# Side-chain preferences of an antibody Fv against a Bacillaceae stress-induced protein

A helical aspartate stands out on the target, a stress-induced protein from Bacillaceae, as the point where the third CDR loops of both chains of the starting antibody Fv converge. Around it, charged residues are interspersed with methionines and leucines.

Target sequence: MKSFEELVNEQMLIMDKLLNMQTELDRYRELEEELRNRKKEQDLLSVQDDIMEMKKELNSIQNIFMQLTERVIESYQTKSSTEKIMHD

Starting Fv: VH: QVQLVQSGAEVKKPGSSVKVSCKASGGTLSNYRISWVRQAPGQGLEWMGGISQIIDRANYAQKFQGRVTITADESTSTAYMELSSLRSEDTAVYYCARADDDPDSSSLLALRVLAIWGQGTTVTVSS VL: QSALTQPASVSASPGQSITISCTGTSSDVRGDIKKSWYQQHPGKAPKLLIFDDDERPSGVSHRFSGSKSGNTASLTISGLQAEDEADYYCASYISLKKTVFGTGTKVTVL

Structure prediction before any mutation:
């Protein structure tokens, strides 16, 4: 069973991945707009396919982040309840 | 300067598997796809598949689907390609390759080409 | 199986210019999708010569130039030298799921 501190570290790693993916998705959307403006149809379709794959993965990682956040909260609540019992 | 250093030559029997490593030296694995490309003796270049760290997903050419597994280990900056159920026609030089690790956004299309290549790994499949 | 077709061989004398064609035969490699070019000497890994149809990476001689017209990309080697004798491949990135290499062209310097 992972500790609260281990779960928080995993949460921070997932957050870094989300931020990196969002940054790269923003760069790809900028490229998409440039290609659309220059009427580069085949290059545009290629970039749009990659954007679609990036969006799918972003959604998946967001779900993992939410599940991990629930585990962090639960781990903290268990730790807090144990400390309260010991002081009583 | 990022360099890709591959594992050494292998001699394998038909029906076995081979796992080739590709270690990034002087940098990390790219956010972008690391591709595996093979070349049979006297033949052209053939894209087998690749793994993208940004989407954490491997993709395979249809010809190799079901026999190839491509993975990456970020802690060691190493990508792997494993080919199973080897046949004599799998005798080839296997290369890993990726885009140059350039954070400059001035030409994102350059990130989609194979600027950096490993030295190649010869795999020989014989009885 | 390649959807990018190249001539099998091209030859010329030193100092001449040659052009290698690369023609897309499927919808995903035809038209304006960007092409790249690779040089491969015997026993060596490929080297990127041209990307984005006509851009040269740092350190690639200006004797190499790329162009594209319709479904055909072209690599031109001007001032042909003995060290240009090699195999040349065009390629196209389609998506995260697919990259296509051309059939390859052997260049011989006479």
């Amino acid at each position: 069973m992972k500790s609260f501190e281990e779960l928080v570290n995993e949460q921070m790693l997932i957050m870094d991945k989300l931020l990196n993916m969002q940054t790269e998705l923003d760069r790809y959307r900028e490229l998409e707009e440039e290609l659309r403006n220059r009427k580069k149809e085949q290059d545009l379709l290629s970039v749009q396919d990659d954007i679609m794959e990036m969006k799918k993965e972003l959604n998946s990682i967001q779900n993992i982040f939410m599940q991990l956040t629930e585990r962090v909260i639960e781990s903290y609540q268990t730790k807090s309840s144990t400390e309260k019992i010991m002081h009583d | 300067q990022v360099q890709l250093v591959q594992s050494g030559a292998e001699v394998k029997k038909p029906g076995s598997s081979v796992k080739v490593s590709c270690k990034a030296s002087g940098g990390t694995l790219s956010n972008y796809r690391i591709s595996w490309v093979r070349q049979a003796p006297g033949q052209g270049l053939e894209w087998m598949g690749g793994i993208s760290q940004i989407i954490d997903r491997a993709n395979y050419a249809q010809k190799f689907q079901g026999r190839v597994t491509i993975t990456a280990d970020e802690s060691t900056s190493t990508a792997y390609m494993e080919l199973s159920s080897l046949r004599s026609e799998d005798t080839a030089v296997y290369y890993c390759a990726r885009a140059d690790d350039d954070p400059d956004s001035s030409s994102l299309l350059a990130l989609r080409v194979l600027a950096i290549w490993g030295q190649g790994t010869t795999v020989t499949v014989s009885s | 199986q390649s959807a990018l077709t190249q001539p099998a061989s091209v030859s010329a004398s030193p100092g001449q210019s040659i052009t290698i064609s690369c023609t897309g035969t499927s919808s995903d490699v035809r038209g304006d999708i960007k092409k790249s070019w690779y040089q491969q000497h015997p026993g060596k890994a490929p080297k990127l010569l041209i990307f984005d149809d006509d851009e040269r990476p740092s350190g690639v001689s200006h004797r190499f130039s790329g162009s594209k017209s319709g479904n055909t990309a072209s690599l031109t080697i001007s001032g042909l030298q003995a060290e240009d004798e090699a195999d040349y491949y065009c390629a196209s990135y389609i998506s995260l799921k697919k990259t296509v290499f051309g059939t390859g062209t052997k260049v011989t310097v006479l």

All structures and binding changes described here are computed, not measured in the laboratory. Binder residues are marked VH or VL, and unmarked residues belong to the target. Numbering runs sequentially along each chain and follows no antibody scheme.

## 1. VL Ser95Arg

VL Ser95, in CDR-L3, only grazes Ser46, Asp49 and Asp50. If tested, VL Ser95Arg is expected to fall far behind the starting design. The mutant cannot be placed reliably; arginine may be too bulky here, despite the nearby acids.

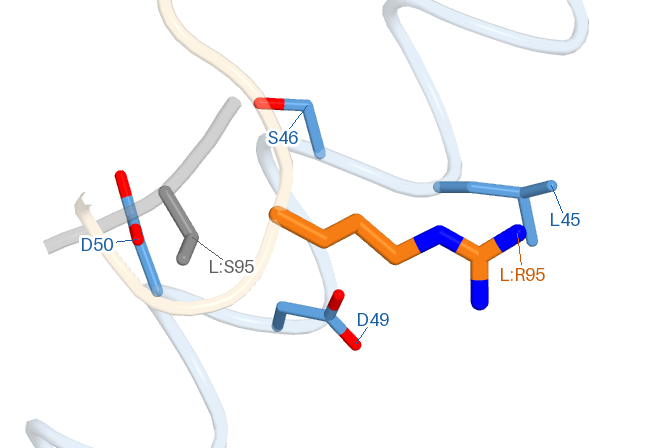
VL Ser95Arg overlaid on the earlier pose near Ser46, Asp49 and Asp50, with the old side chain gray, the new one orange and target residues blue. Dashes in these pictures mark polar contacts in a single prediction; some don't hold up in repeat predictions, and the text doesn't count them.

## 2. VH Arg57Thr + VL Asp32Asn

VH Arg57, in CDR-H2, forms salt bridges with Glu53 and Glu57. VL Asp32, in CDR-L1, lies against Lys40 and Gln42, close to Asp43, and hydrogen-bonds to the backbone of Glu41 and Gln42. Introduced together, these mutations are predicted to impair binding. No dependable pose emerges to apportion the loss.

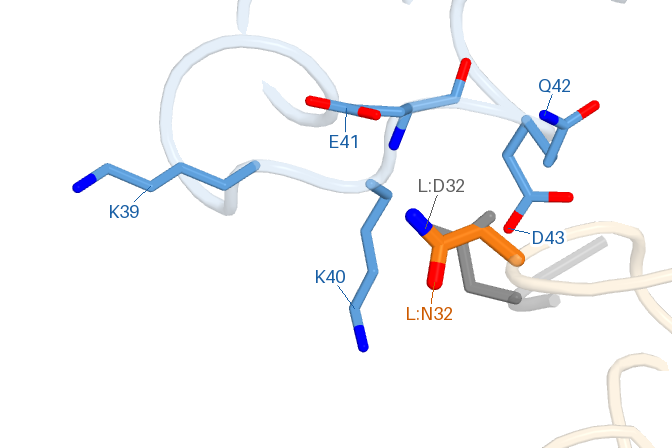
VL Asp32Asn overlaid on the earlier pose near Lys40, Glu41 and Gln42.

## 3. VL Asp32Asn

Alone, VL Asp32Asn neutralizes the side chain that contacts the target from Lys40 to Gln42. The prediction flags a possible affinity loss. The pose is uncertain, but the carboxylate may contribute more than its repulsion from Asp43 costs.

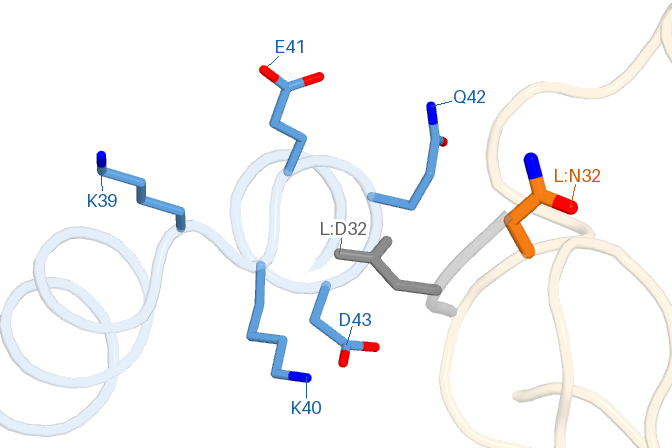
VL Asp32Asn overlaid on the earlier pose beside Lys39 through Asp43.

## 4. VH Leu29Ser + VH Tyr32His

In CDR-H1, VH Leu29 has no stable target contact, while VH Tyr32 hydrogen-bonds to Glu24. These mutations yield a tighter predicted binder, and both are carried forward.

VH His32 keeps the hydrogen bond and also packs against Glu24, while VH Ser29 remains uninvolved. VH Arg33 gains salt bridges to Glu24 and Glu57, and the VH Ile54 backbone bonds to Lys17, although the bond from VH Asn31 to Asn20 and some CDR-H2 packing disappear. Smaller side chains may let the loop settle against the glutamates, but neither mutation can be credited alone.

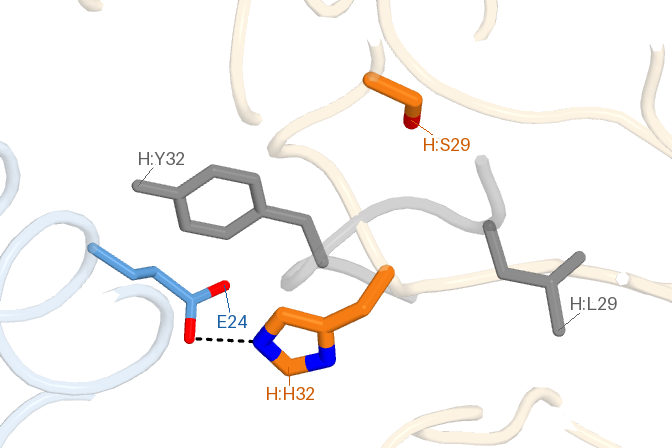
VH Leu29Ser + VH Tyr32His with Glu24, the old binder overlaid on the new pose.

## 5. VL Leu96His

VL Leu96, in CDR-L3, rests against Asp50 and Glu53, and its backbone hydrogen-bonds to Asp50. Given histidine here, the Fv is expected to bind far worse than the best design so far. VL His96 holds no stable contact, and VH His32 and VH Arg33 lose their bonds to Glu24, though CDR-H3 gains contacts with Glu34 and Leu35. A polar ring may replace leucine's packing poorly and shift the whole Fv.

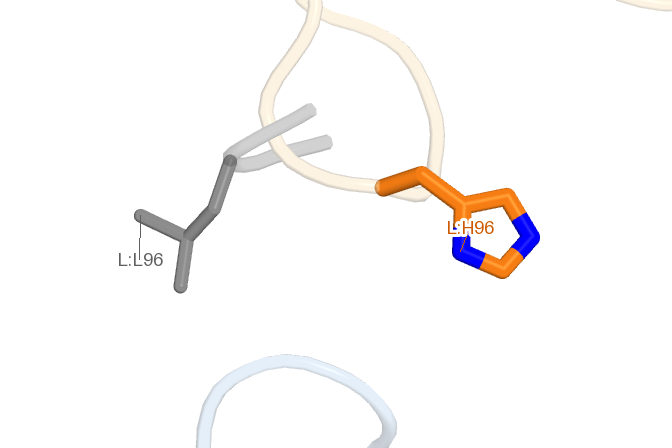
VL Leu96His, the old binder overlaid on the new pose, with no target residue near enough to draw.

## 6. VH Ile54Val + VL Asp52Asn

VH Ile54, in CDR-H2, packs against Lys17 and Met21, while VL Asp52, in CDR-L2, just reaches Arg38. With these mutations, the modelled Fv appears to bind much less tightly. Its position is unresolved, so reduced packing and lost negative charge both remain possible causes.

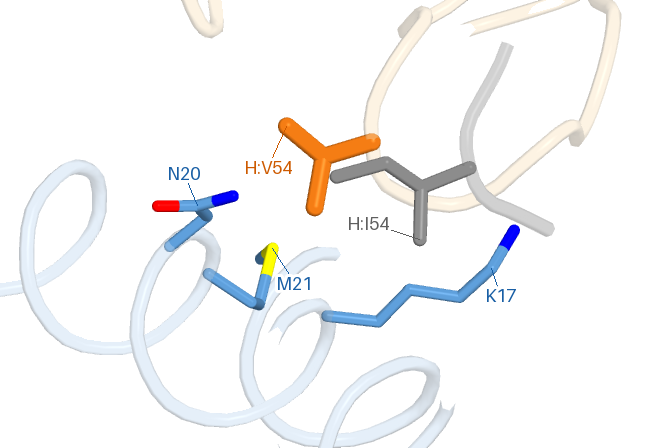
VH Ile54Val beside Lys17, Asn20 and Met21.

## 7. VH Arg33Tyr + VH Leu108Asp

VH Arg33 bridges Glu24 and Glu57, and VH Leu108, in CDR-H3, lies on Glu30 and Leu31. If tested, this mutant is predicted to trail the best design so far by a wide margin. No reliable pose results, but both mutations plausibly clash with an acidic surface: one removes a positive charge, and the other puts a carboxylate near Glu30.

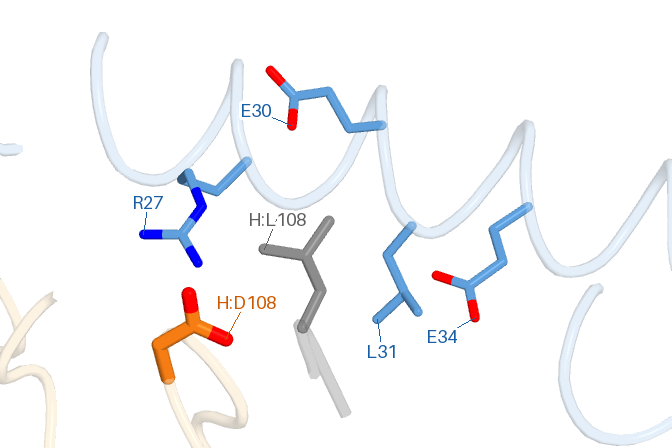
VH Leu108Asp overlaid on the earlier pose near Arg27, Glu30, Leu31 and Glu34.

## 8. VH Ile55Thr + VL Lys97Met

VH Ile55 contacts Met21, Glu57 and Ile61, whereas VL Lys97 only brushes Glu53. When introduced, these mutations have essentially no effect on predicted binding and are not kept. VH Thr55 retains Met21 and Glu57 but loses Ile61, and VL Met97 makes no lasting contact. Both positions seem to have some latitude.

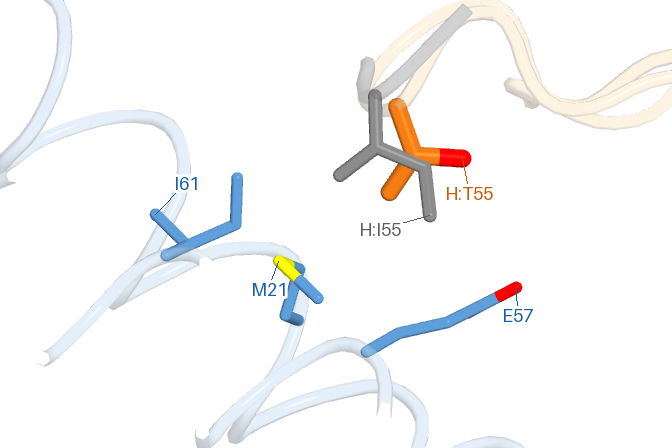
VH Ile55Thr beside Met21, Glu57 and Ile61.

## 9. VH Leu109Thr + VH Leu111Val

In CDR-H3, VH Leu109 covers Leu31, and VH Leu111 lies against Arg27 and Tyr28. The computed result flags a possible large affinity loss. VH Thr109 disengages, VH Val111 scarcely reaches its partners, and packing at Glu24, Met21 and Ser46 thins. The shorter, beta-branched side chains probably cannot span the gap to the helix.

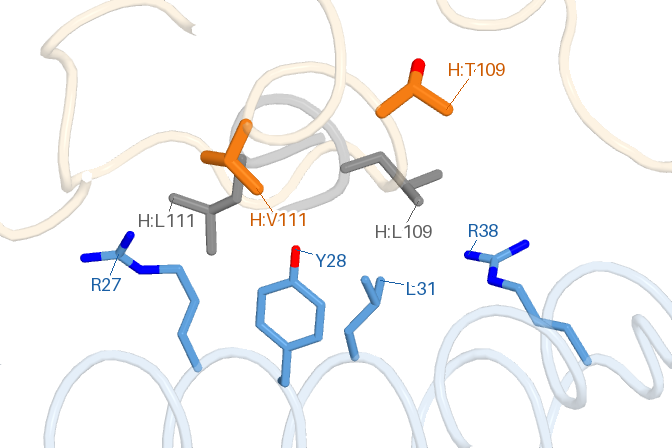
VH Leu109Thr + VH Leu111Val near Arg27, Tyr28 and Leu31.

## 10. VH Arg112Lys + VL Asp32Tyr

VH Arg112, in CDR-H3, packs against Tyr28, Ser46 and Val47, hydrogen-bonds to Ser46 and pairs with Asp50. VL Asp32 now rests on Gln42. These mutations yield a much looser predicted binder. No trustworthy pose is available; lysine may fail to reproduce arginine's hydrogen bonding, or tyrosine may crowd CDR-L1.

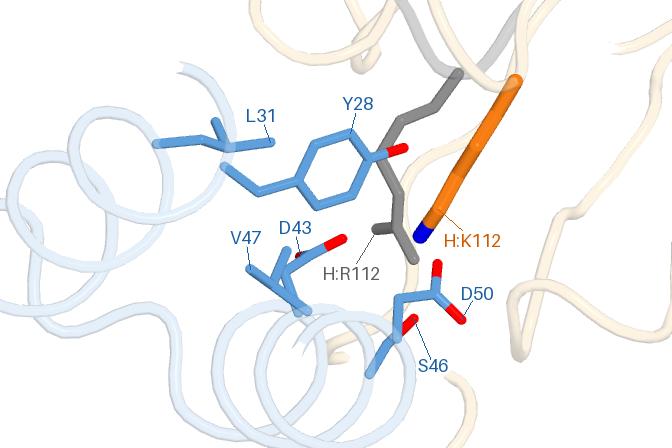
VH Arg112Lys overlaid on the earlier pose near Tyr28, Ser46, Val47 and Asp50.

## 11. VH Pro103Thr + VL Leu96Lys

VH Pro103, in CDR-H3, lightly touches Arg27, and VL Leu96 sits on Asp50 and Glu53. Given both mutations, the Fv is expected to bind far worse, and its placement is uncertain. As with histidine, VL position 96 may disfavor a polar side chain, although losing proline could also loosen CDR-H3.

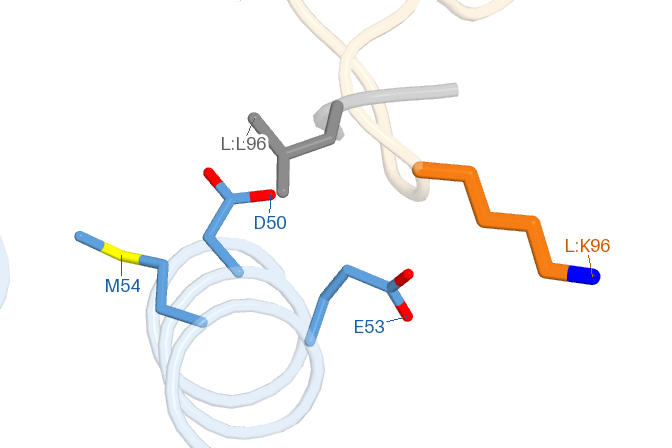
VL Leu96Lys beside Asp50, Glu53 and Met54.

## 12. VL Asp32Thr

VL Asp32Thr replaces the acid lying against Gln42 with a neutral, branched residue. With it, the modelled Fv appears to bind much less tightly. There are no reliable contacts to explain this, but the earlier asparagine result also suggests a preference for aspartate.

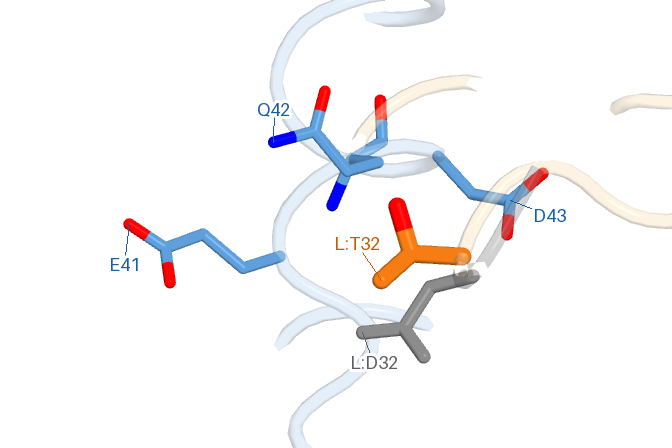
VL Asp32Thr overlaid on the earlier pose near Glu41, Gln42 and Asp43.

## 13. VH Ser52Asn

VH Ser52, in CDR-H2, makes no persistent target contact. If tested, VH Ser52Asn is predicted to come out ahead of the best design so far, and it is carried forward. VH Asn52 hydrogen-bonds to Glu57 and packs against it, while VL Leu96 gains contact with Met54. The longer amide probably reaches a carboxylate that serine cannot.

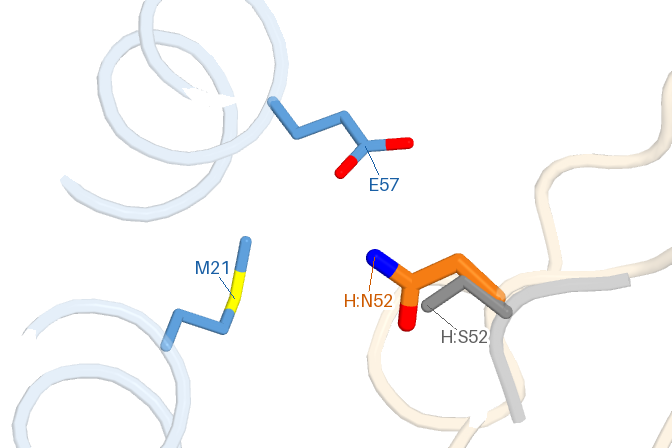
VH Ser52Asn beside Met21 and Glu57.

## 14. VL Lys34Glu + VL Asp52Ala

VL Lys34, in CDR-L1, contacts Lys40 and Asp43, bonding to the latter through its backbone, but sits near the like charges of Arg38 and Lys40. VL Asp52 now forms a salt bridge with Arg38. Introduced together, the mutations leave predicted binding about the same and are not kept.

VL Glu34 preserves the Asp43 contacts, VL Ala52 loses Arg38, and VL Asp53 pairs with Lys40. Relieved repulsion and the new salt bridge may offset the lost one.

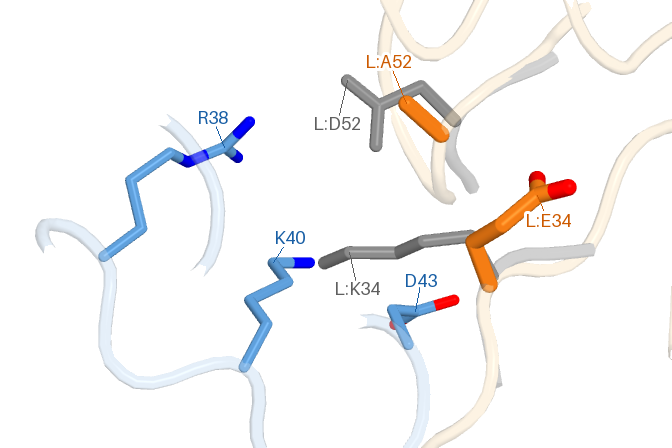
VL Lys34Glu + VL Asp52Ala near Arg38, Lys40 and Asp43.

## 15. VH Ile54Val + VL Ile33Tyr

VH Ile54 lies on Lys17 and Met21, and VL Ile33 on Gln42 and Asp43. The prediction flags a possible large drop in affinity. VH Val54 keeps its packing and adds a backbone bond to Lys17, whereas VL Tyr33 disengages and VH His32 loses Glu24. This casts suspicion on the bulky tyrosine, although valine also appears in the unfavorable mutant 6.

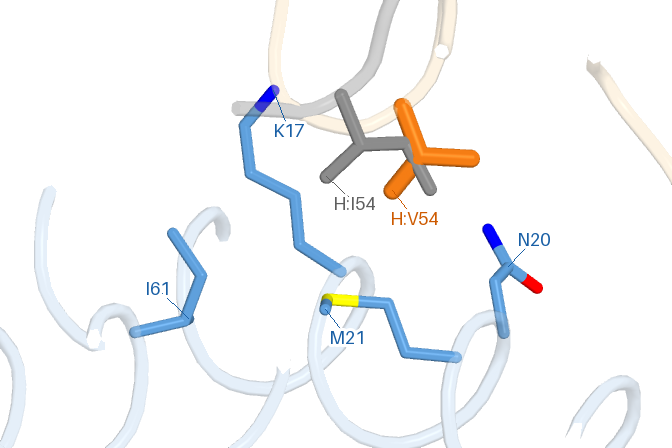
VH Ile54Val among Lys17, Asn20, Met21 and Ile61.

## 16. VH Arg112Lys + VL Asp52Tyr

VH Arg112 bonds to Ser46 and Asp50, and VL Asp52 pairs with Arg38. Replacing both yields a much looser computed binder. VH Lys112 keeps the Asp50 salt bridge and lies on Tyr28 and Leu31, but loses Ser46 and Val47. VL Tyr52 trades Arg38 for packing against Leu35, and VL Tyr93 loses its hydrogen bond to Asp50. Positive charge alone may be insufficient at VH position 112, though lysine is never tested separately.

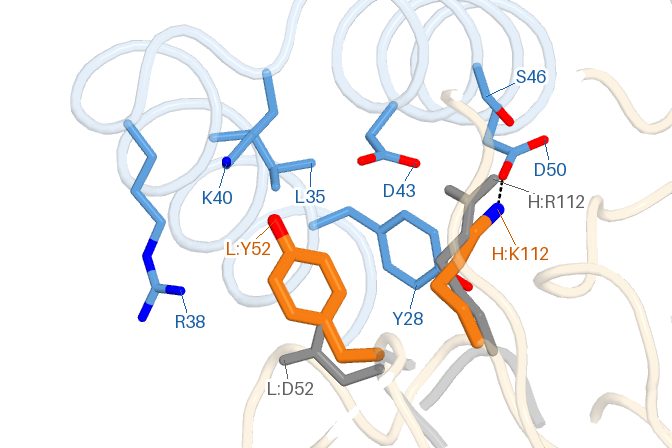
VH Arg112Lys + VL Asp52Tyr near Tyr28, Leu35, Arg38, Ser46 and Asp50.

## 17. VL Asp32Tyr + VL Ile33Tyr

VL Asp32 and VL Ile33 both touch Gln42, and the isoleucine also meets Asp43. Given tyrosines at both positions, the Fv is expected to bind far worse. The complex has no well-defined pose, and adjacent rings may be too large for this part of CDR-L1.

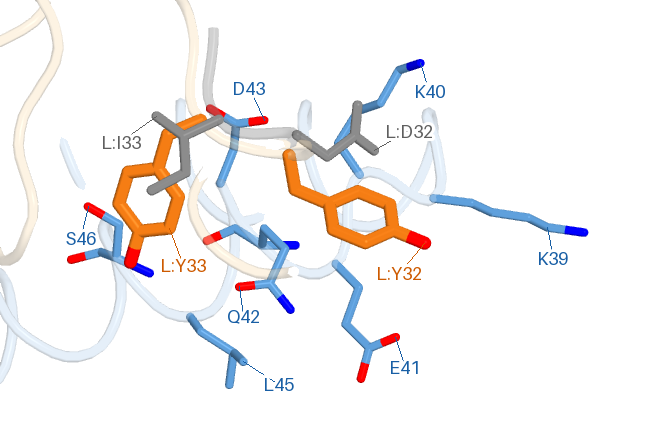
VL Asp32Tyr + VL Ile33Tyr overlaid on the earlier pose near Lys40, Gln42 and Asp43.

## 18. VL Lys34Ser + VL Leu96Phe

VL Lys34 contacts Asp43 beside the positive Arg38 and Lys40, while VL Leu96 covers Asp50, Glu53 and Met54. With these mutations, the modelled Fv appears to bind more tightly, and both are kept.

VL Ser34 adds a side-chain hydrogen bond to Asp43, and VL Asp52 and VL Asp53 gain salt bridges to Lys40. VL Phe96 retains leucine's contacts and extends to Tyr28. Reduced repulsion and a broader nonpolar surface may both contribute.

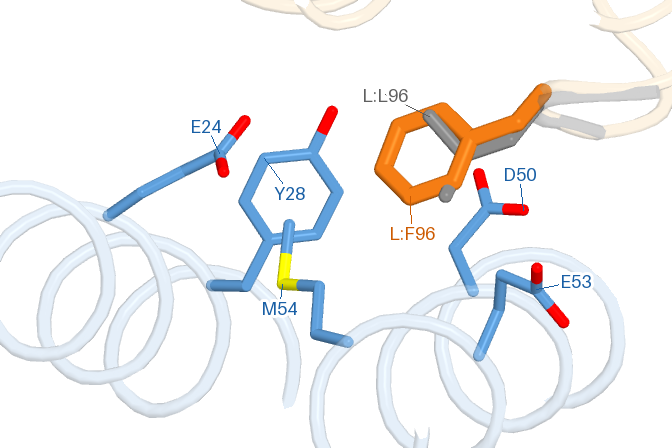
VL Leu96Phe beside Tyr28, Asp50, Glu53 and Met54.

## The resulting design and the target's preferences

The best design overall is mutant 18, which carries VH Leu29Ser + VH Tyr32His + VH Ser52Asn + VL Lys34Ser + VL Leu96Phe. It is predicted to bind far better than the starting Fv, through a confidently modelled interface.

Final Fv: VH: QVQLVQSGAEVKKPGSSVKVSCKASGGTSSNHRISWVRQAPGQGLEWMGGINQIIDRANYAQKFQGRVTITADESTSTAYMELSSLRSEDTAVYYCARADDDPDSSSLLALRVLAIWGQGTTVTVSS VL: QSALTQPASVSASPGQSITISCTGTSSDVRGDISKSWYQQHPGKAPKLLIFDDDERPSGVSHRFSGSKSGNTASLTISGLQAEDEADYYCASYISFKKTVFGTGTKVTVL

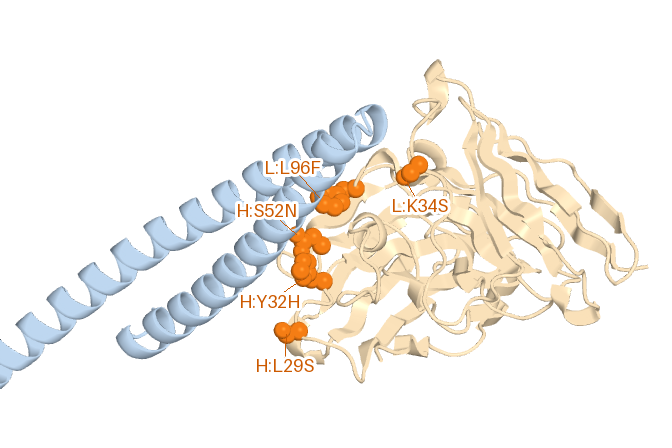
The final complex, with the target pale blue, the binder pale orange and mutated side chains as orange spheres.

The predictions favor arginines and hydrogen-bond donors opposite the target's acids: VH Arg112 at Asp50 and Ser46, VH His32 and VH Arg33 at Glu24, VH Arg33 and VH Asn52 at Glu57, and VH Arg57 at Glu53. They favor substantial nonpolar side chains along the helices, with VH Ile54 on Met21, VH Leu108, VH Leu109 and VH Leu111 across Arg27, Leu31 and Leu35, and VL Phe96 against Tyr28 and Met54. From Arg38 to Asp43, they favor aspartates at VL positions 32, 52 and 53, together with VL Ile33 and a small polar residue at VL position 34.

They disfavor arginine at VL position 95, histidine at VL position 96 and every tested replacement of VL Asp32. Paired mutations argue, less directly, against lysine at VL position 96 or VH position 112, tyrosines in CDR-L1 and shorter replacements for the CDR-H3 leucines. Even on this acidic surface, positive charge seems useful only where the side chain also fits.